Replacements in a nanobody against a DinB family protein

The target was a DinB family protein from Candidatus Bathyarchaeota archaeon.

Target sequence: MSGKVSLMKRFAEIAFERFDEAMKNISKEEVDWQPMEEANSIRWILTHLSQQWNVGIPRILKGDPEFKPEGWPADYVGRSCSFEKLMDDLKNGKNAVLRGLEELDPAELEAEIPLWGGTRKREYGLLIYLSEIYHHEGQIAYLRGAIRRRRQTDEHFPT

Starting nanobody, numbered sequentially along the chain: QVKLEESGGGLVQAGGSLRLSCAASGSTYEIANMGWFRQAPGKEREFVADIDTMEGFIYYADSVKGRFTIYRDNYKNTVYLQMNSLKPEDTAVYYCNANLHYTLLRYWGQGTQVTVSS

Co-folded model of the target and the binder:
């Protein structure tokens, strides 16, 4: 008998596998490339996801809207960190999400928690955040495809 | 498209208070976060405060924590920054910022000057 928690864990694992594939061999140059001044780079996407994995999802798993990891910067979303720090944060966040799902009691999925100015079932909040991984994986893949196409057709395009 | 309009800046004595506001219009449904940055002459633009419109989480720079409060109105299209216990080092142009979730666009307001005299 499969439970909702088992399905949720599999959904998350597939999301992270797809994310890892989209990130394969990513470089510092790719991360900071902007298609135009008005568009955010892959760095914004990764910073956004890192915040969700290290803070957002854990808040939902714990039912604690004030939670954040020890030493998590108050200005995380507003400042660039090193490429290495951002990759480490993503790795740690992914592990925290997977561990939290592993430990989740099936009855907790139905629990109402404080979320988004009201209350929502924990399972709803988890599904919204996990679906963000698929969404942003697609954006990353598309942006990297755009970089590759520019490198192939524009001899002056930076590597 | 999103437009951001700031207001509420001005001249104030140290220890005083000001409230900045930022009204967003246009395609506001995809705003992921709205917040405030500031830039003093000759310095880099620095983060002040942010509110995540999707999750409702609030973040402050350490230099303003406990003195500034960010919040949204009932429409969720206007963000306010209540600035209390102002210091001369808070003097800067304050910029509203919004980042869009689906199209990855980012927007800045025109800036509003805050001047804190000793």
């Amino acid at each position: 008998m499969s439970g909702k928690v088992s399905l949720m864990k599999r959904f998350a694992e597939i999301a992270f596998e797809r994310f890892d594939e989209a990130m394969k061999n990513i470089s510092k140059e790719e991360v900071d490339w902007q298609p135009m001044e008005e568009a955010n780079s892959i760095r914004w996407i990764l910073t956004h996801l890192s915040q969700q994995w290290n803070v957002g999802i854990p808040r939902i798993l714990k039912g604690d809207p004030e939670f954040k990891p020890e030493g998590w910067p108050a200005d995380y979303v507003g400042r660039s960190c090193s490429f290495e720090k951002l990759m480490d944060d993503l790795k740690n966040g992914k592990n925290a999400v997977l561990r939290g799902l592993e430990e989740l009691d099936p009855a907790e999925l139905e629990a109402e928690i404080p979320l988004w100015g009201g209350t929502r079932k924990r399972e709803y909040g988890l599904l919204i955040y996990l679906s963000e991984i698929y969404h942003h994986e697609g954006q990353i893949a598309y942006l990297r495809g755009a970089i590759r196409r520019r490198r192939q057709t524009d001899e002056h395009f930076p590597t | 498209q999103v437009k951001l309009e700031e207001s509420g800046g001005g001249l104030v004595q140290a220890g005083g208070s000001l409230r900045l506001s930022c009204a967003a219009s246009g395609s506001t449904y995809e705003i992921a976060n709205m917040g405030w940055f500031r830039q003093a002459p000759g310095k880099e633009r620095e983060f002040v405060a942010d509110i995540d419109t999707m999750e409702g989480f609030i973040y402050y720079a350490d230099s303003v924590k406990g003195r500034f409060t960010i919040y949204r109105d009932n429409y969720k299209n206007t963000v306010y920054l209540q600035m209390n216990s102002l210091k001369p080092e808070d003097t800067a142009v304050y910029y509203c910022n919004a980042n869009l979730h689906y199209t990855l666009l980012r927007y800045w307001g025109q800036g509003t000057q805050v001047t804190v005299s000793s």

All structures and binding changes here were computed from predicted interfaces, and none was measured.

Round 1 tried Y to G at position 102, in the nanobody's CDR3, and I'd call it a predicted loser for binding. It removed an aromatic ring and loosened the backbone, but neither version had a reliable placement on the target, so contacts could not explain the drop.

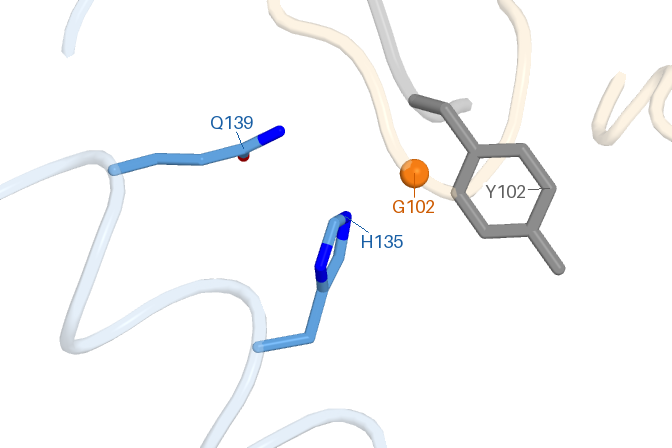
Y to G at position 102 near target H135 and Q139, with the old side chain gray, the new one orange and target residues blue. Throughout, dashed lines are the polar contacts of just the one model drawn; the text goes by what most predictions agree on, which may be fewer bonds.

Round 2 tried L to R at position 104, also in CDR3. As a variant of the parent sequence, still the starting nanobody, it was a weaker predicted binder. A hydrophobic side chain became a charged one, and the binding position remained uncertain.

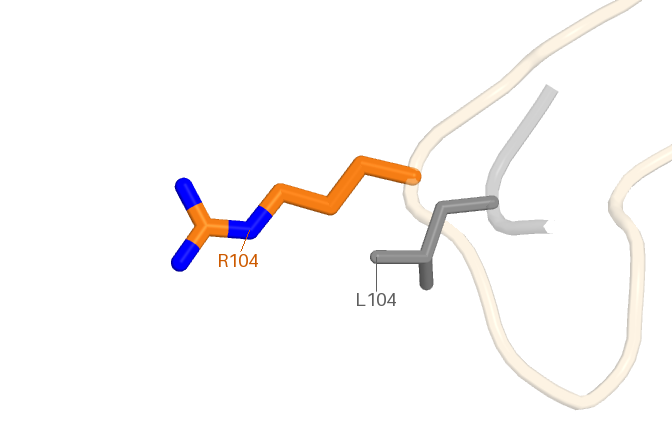
L to R at position 104, with the old binder overlaid on the new pose and no target residue close enough to draw.

Round 3 combined F to S at position 57 in CDR2, H to R at 101 and L to D at 104. Predicted binding went down. All three were polar substitutions, and with no trustworthy complex I couldn't single one out.

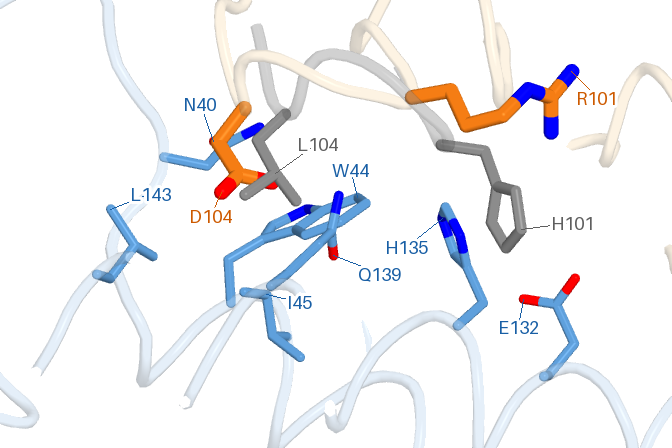
L to D at 104 and H to R at 101, near target N40, W44, E132 and Q139.

Round 4 combined F to R at position 57, N to Q at 99 and L to F at 104, a set I'd call another predicted loser. Each added length or bulk, but there were still no dependable contacts to interpret.

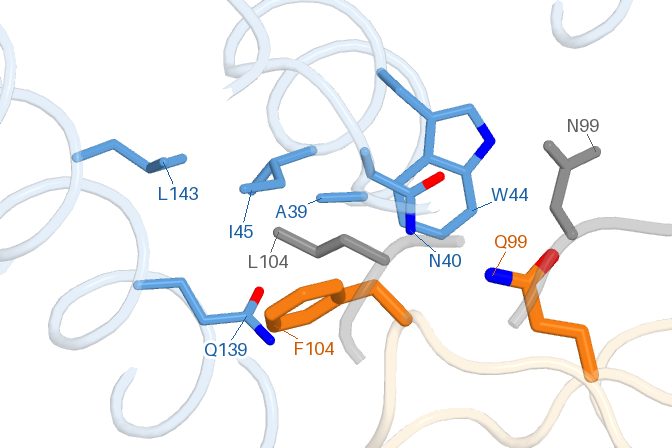
L to F at 104 and N to Q at 99, near target N40, W44 and I45.

Round 5 tried L to V at position 100 in CDR3, giving a weaker predicted binder than the parent sequence. The shorter, branched side chain left the docking unresolved and the cause unknown.

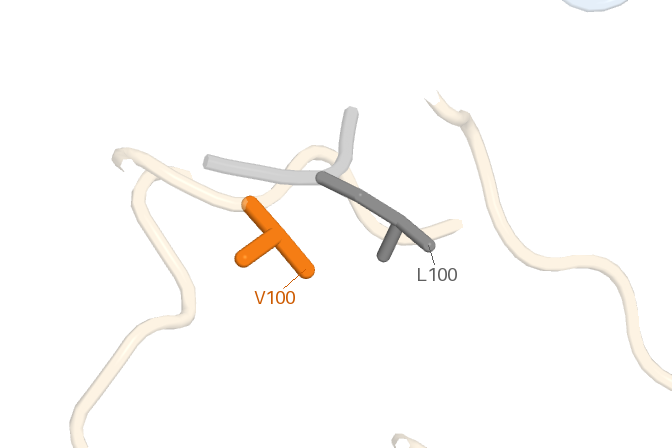
L to V at position 100, with no target residue close enough to draw.

Round 6 tried F to L at position 57. What happened to predicted binding was that it went up sharply. A well-defined complex appeared, with nanobody L57 resting against target Q51, V55 and K68. Leucine probably suited the valine and the hydrocarbon stretches of its neighbors better than a rigid ring did. This became the parent sequence.

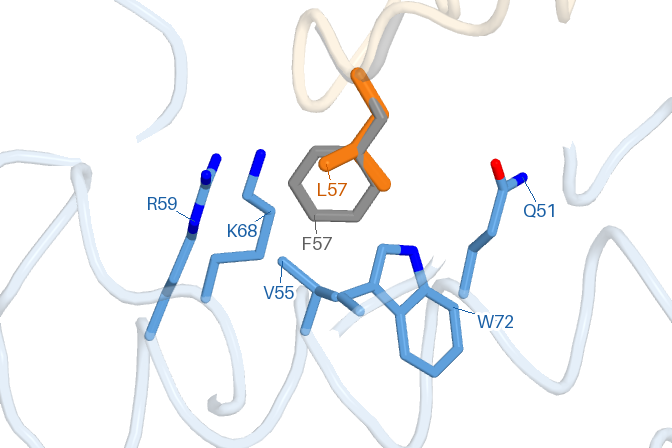
F to L at position 57 near target Q51, V55 and K68, with the old binder overlaid on the new pose.

Round 7 tried D to W at position 52 in CDR2, which I'd call neutral for predicted binding. The aspartate had only grazed target Q51, whereas tryptophan lay against target W44, H48 and Q51. Nanobody M54 gained backbone hydrogen bonds to target W116 and Y129, but nanobody E55 lost its salt bridge to target R59. Gains and losses may have cancelled, and the parent stayed.

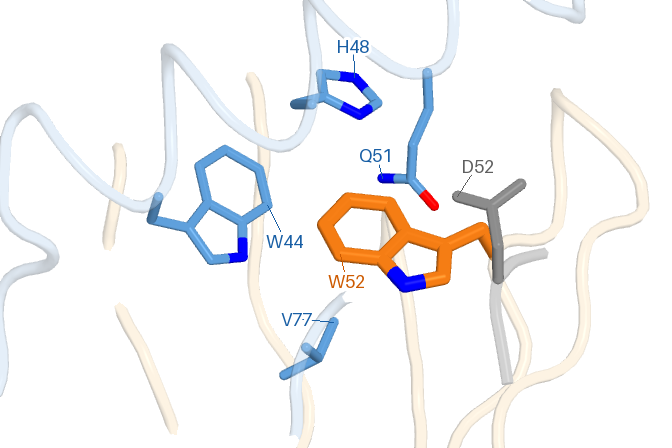
D to W at position 52, near target W44, H48 and Q51.

Round 8 combined D to G at position 50 and E to G at 55, both in CDR2, with L to Y at 104. This variant was a far weaker predicted binder, with no reliable pose. In the parent, D50 had touched target V77, while E55 had paired with target R59 and hydrogen bonded to W116 and Y129. Nanobody L104 had nestled against target W44, I45 and Q139, its backbone bonded to that of N40. Any of the replacements could have been responsible.

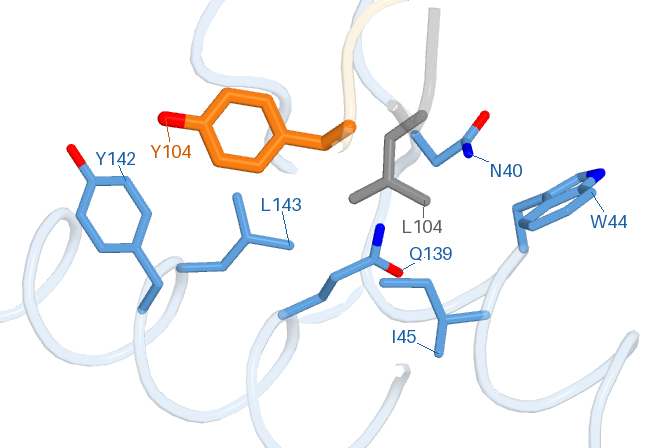
L to Y at position 104, near target N40, W44, I45 and Q139.

Round 9 combined N to D at position 33 in CDR1, Y to V at 59 in CDR2 and L to R at 104. Predicted binding fell steeply, and the docking became uncertain. Nanobody N33 had hydrogen bonded to target W44. Nanobody Y59 had hydrogen bonded to target Q51 and W72 and covered the stretch from A74 to V77. Valine lacked that reach and hydroxyl, though the new charges at 33 and 104 may also have mattered.

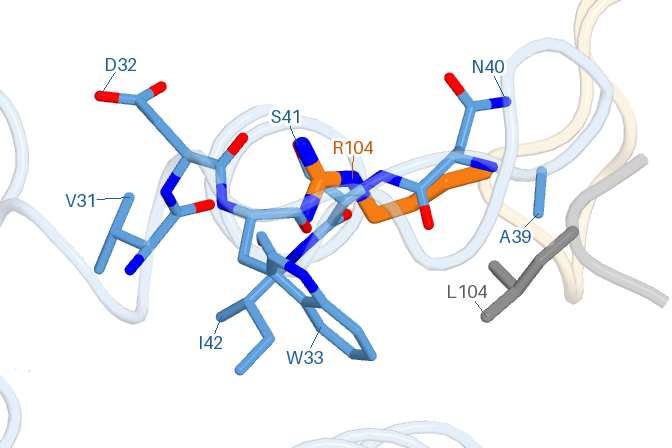
L to R at position 104 near target W33, A39 and N40, with the variant overlaid on the earlier pose.

Round 10 combined D to M at position 50, L to V at 100 and L to A at 105 in CDR3. I'd call it a heavy loser for predicted binding, again without a dependable pose. D50 had contacted target V77, L100 had only brushed target W44, and L105 had skimmed target E38 and N40. Such light contacts did little to explain so large a loss.

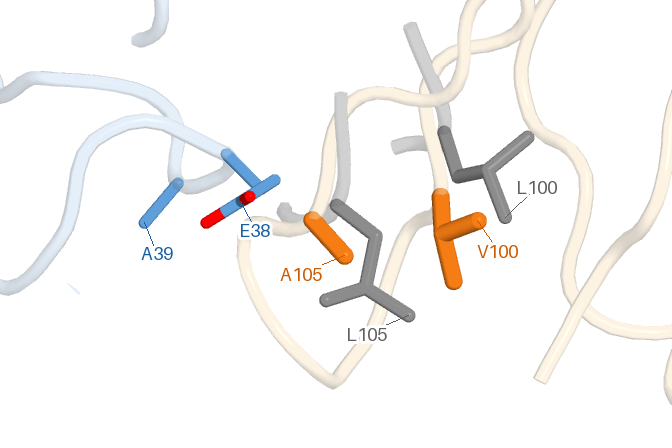
L to A at 105 and L to V at 100, near target E38 and A39.

Round 11 tried L to D at position 105, yielding a predicted binder about as effective as the parent sequence, which was kept. Both side chains made only glancing contact with target E38 and N40, suggesting an edge position that tolerated even an acid near a glutamate.

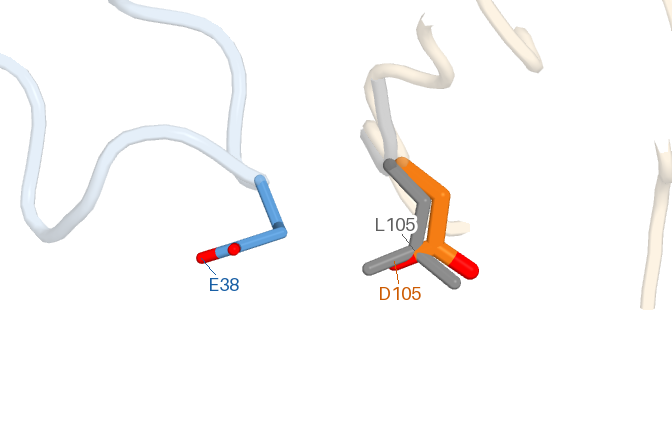
L to D at position 105, near target E38.

Round 12 tried D to Y at position 52, and predicted binding went down. Where aspartate had hardly reached target Q51, tyrosine hydrogen bonded to it and also touched H48 and V77. However, nanobody E55 lost its salt bridge to target R59 and its hydrogen bond to W116. Unlike tryptophan, tyrosine did not pack against target W44, so it may have offered less compensation.

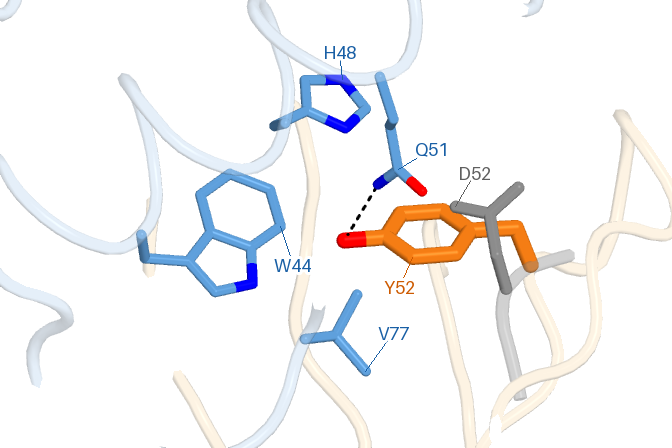
D to Y at position 52, near target W44, H48, Q51 and V77.

Round 13 tried E to Y at position 55, and I'd call it a big predicted loser. The ring leaned on target W116 and Y129, but the glutamate's hydrogen bonds to them vanished, as did its interactions with target R59. Nanobody N33 also lost its bond to target W44. Aromatic packing seemed a poor substitute for the carboxylate's polar network.

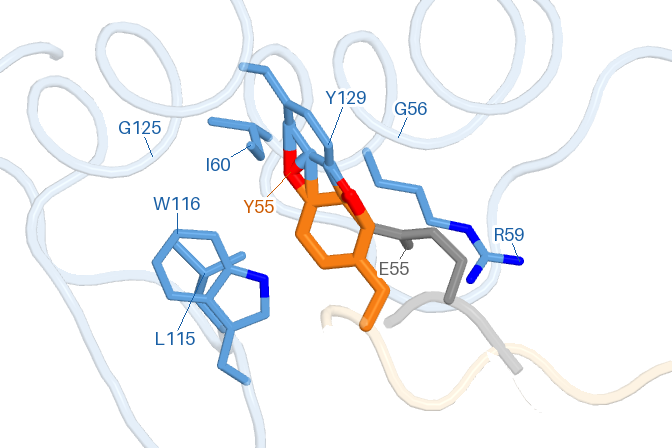
E to Y at position 55, near target R59, W116 and Y129.

Round 14 combined D to S at position 52, Y to V at 59 and H to K at 101. The variant was a much weaker predicted binder and could not be placed reliably. D52 had contributed little contact, but H101 had rested on target W44 and hydrogen bonded to E132 and, through its backbone, Q139. As in round 9, the broad contacts of nanobody Y59 were at stake, making valine a suspect, though it was never tested alone.

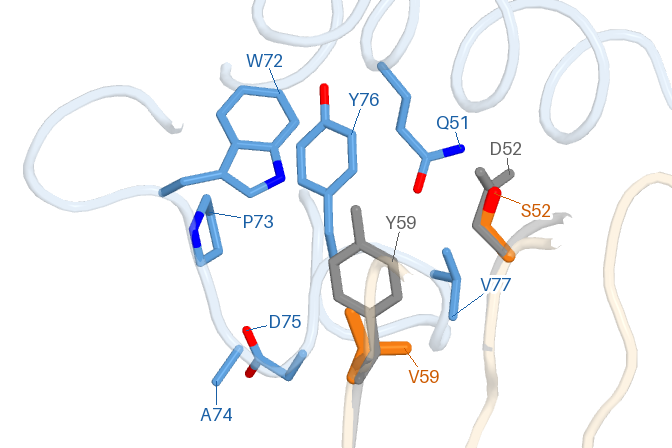
Y to V at 59 and D to S at 52 near target Q51, W72 and V77, with the variant overlaid on the earlier pose.

Round 15 tried L to Q at position 57. What happened to predicted binding was a large drop. Glutamine hydrogen bonded to target R59 but gave up leucine's packing on Q51, V55 and K68. Nanobody F47 and D50 also lost contact with target V77. This suggested that a well-fitting nonpolar group mattered more here than a hydrogen bond.

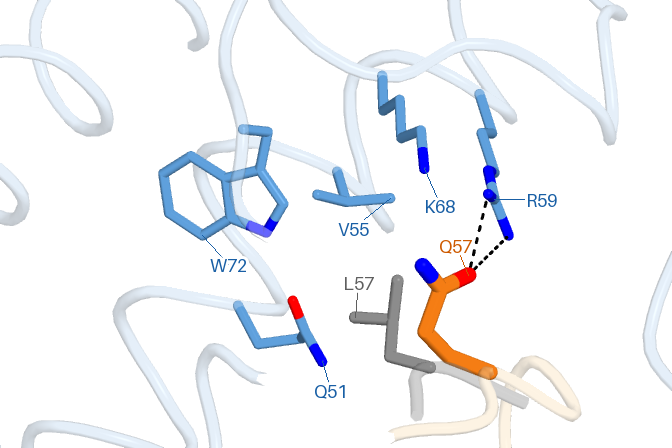
L to Q at position 57, near target Q51, V55, R59 and K68.

Round 16 tried L to G at position 100, which I'd call a predicted winner. Both residues just brushed target W44, and nanobody Y102, R106 and W108 lost hydrogen bonds to target H135, N40 and E37, respectively, so contacts did not explain the gain. Glycine may have eased the CDR3 backbone in a way valine could not. The variant, carrying L57 and G100, became the parent sequence.

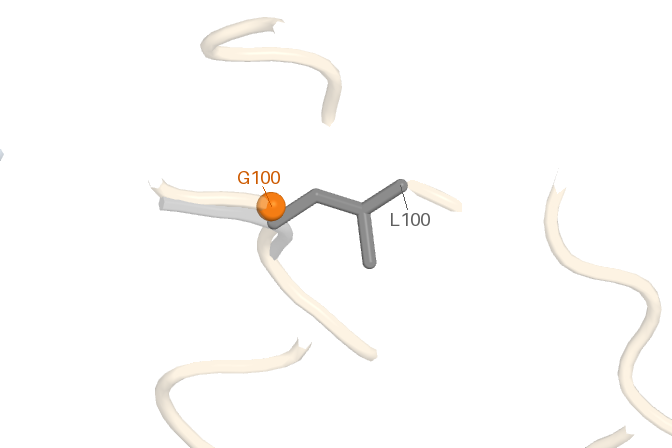
L to G at position 100, with no target residue close enough to draw.

Round 17 tried L to I at position 57, giving a roughly equal predicted binder. Isoleucine kept the packing on target Q51 and V55 but missed K68, hinting that the first two mattered more. The parent retained leucine.

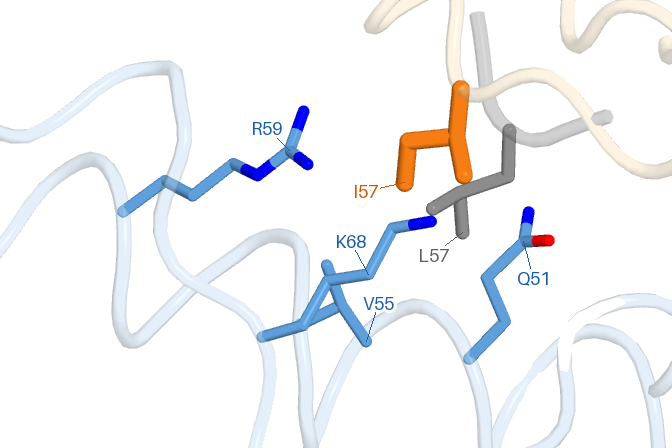
L to I at position 57, near target Q51, V55 and K68.

Round 18 combined D to E at position 50, D to W at 52 and H to N at 101, and predicted binding went up. E50 traded contact with target V77 for a light touch on Y76 and G78. W52 packed against target W44, H48 and Q51, hydrogen bonding to Q51. N101 gave up packing on target W44, kept the bonds to E132, H135 and Q139, and added bonds to H48 and H136, plausibly because an amide can both donate and accept. Nanobody E55 lost its salt bridge but bonded to target H48. Tryptophan alone had been neutral in an earlier parent, so I credited the set, which was carried forward.

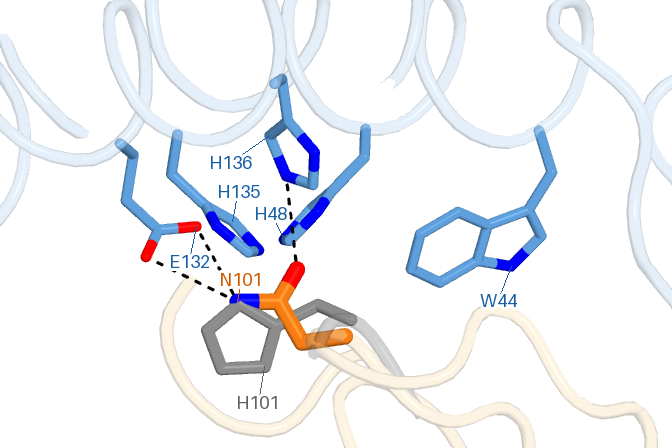
H to N at position 101, near target H48, E132, H135 and H136.

That design, with E50, W52, L57, G100 and N101, was the best overall and a far stronger predicted binder than the start.

Final sequence: QVKLEESGGGLVQAGGSLRLSCAASGSTYEIANMGWFRQAPGKEREFVAEIWTMEGLIYYADSVKGRFTIYRDNYKNTVYLQMNSLKPEDTAVYYCNANGNYTLLRYWGQGTQVTVSS

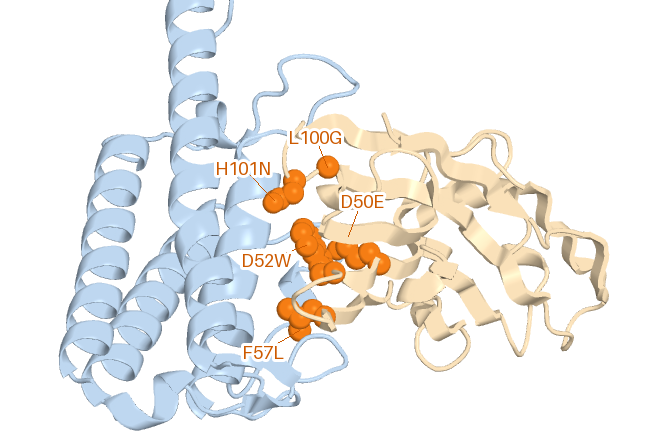
The final complex, with the target pale blue, the nanobody pale orange and side chains differing from the start as orange spheres.

For this target, the predictions favored leucine or isoleucine at nanobody position 57, against target Q51 and V55, and glycine at 100. They favored glutamate at 55, which ended up bonded to target H48 and Q52, although its salt bridge proved dispensable. The best interface also used aromatic W52 and Y59 around target Q51, polar N101 among the target's histidines and E132, and hydrophobic L104 against target W44 and I45. Support for those four came largely from combined replacements and modelled contacts. Position 105 tolerated an acid. The predictions argued against phenylalanine or glutamine at 57, tyrosine at 52 or 55 and, less firmly, valine at 59 or 100, glycine at 102 and arginine at 104.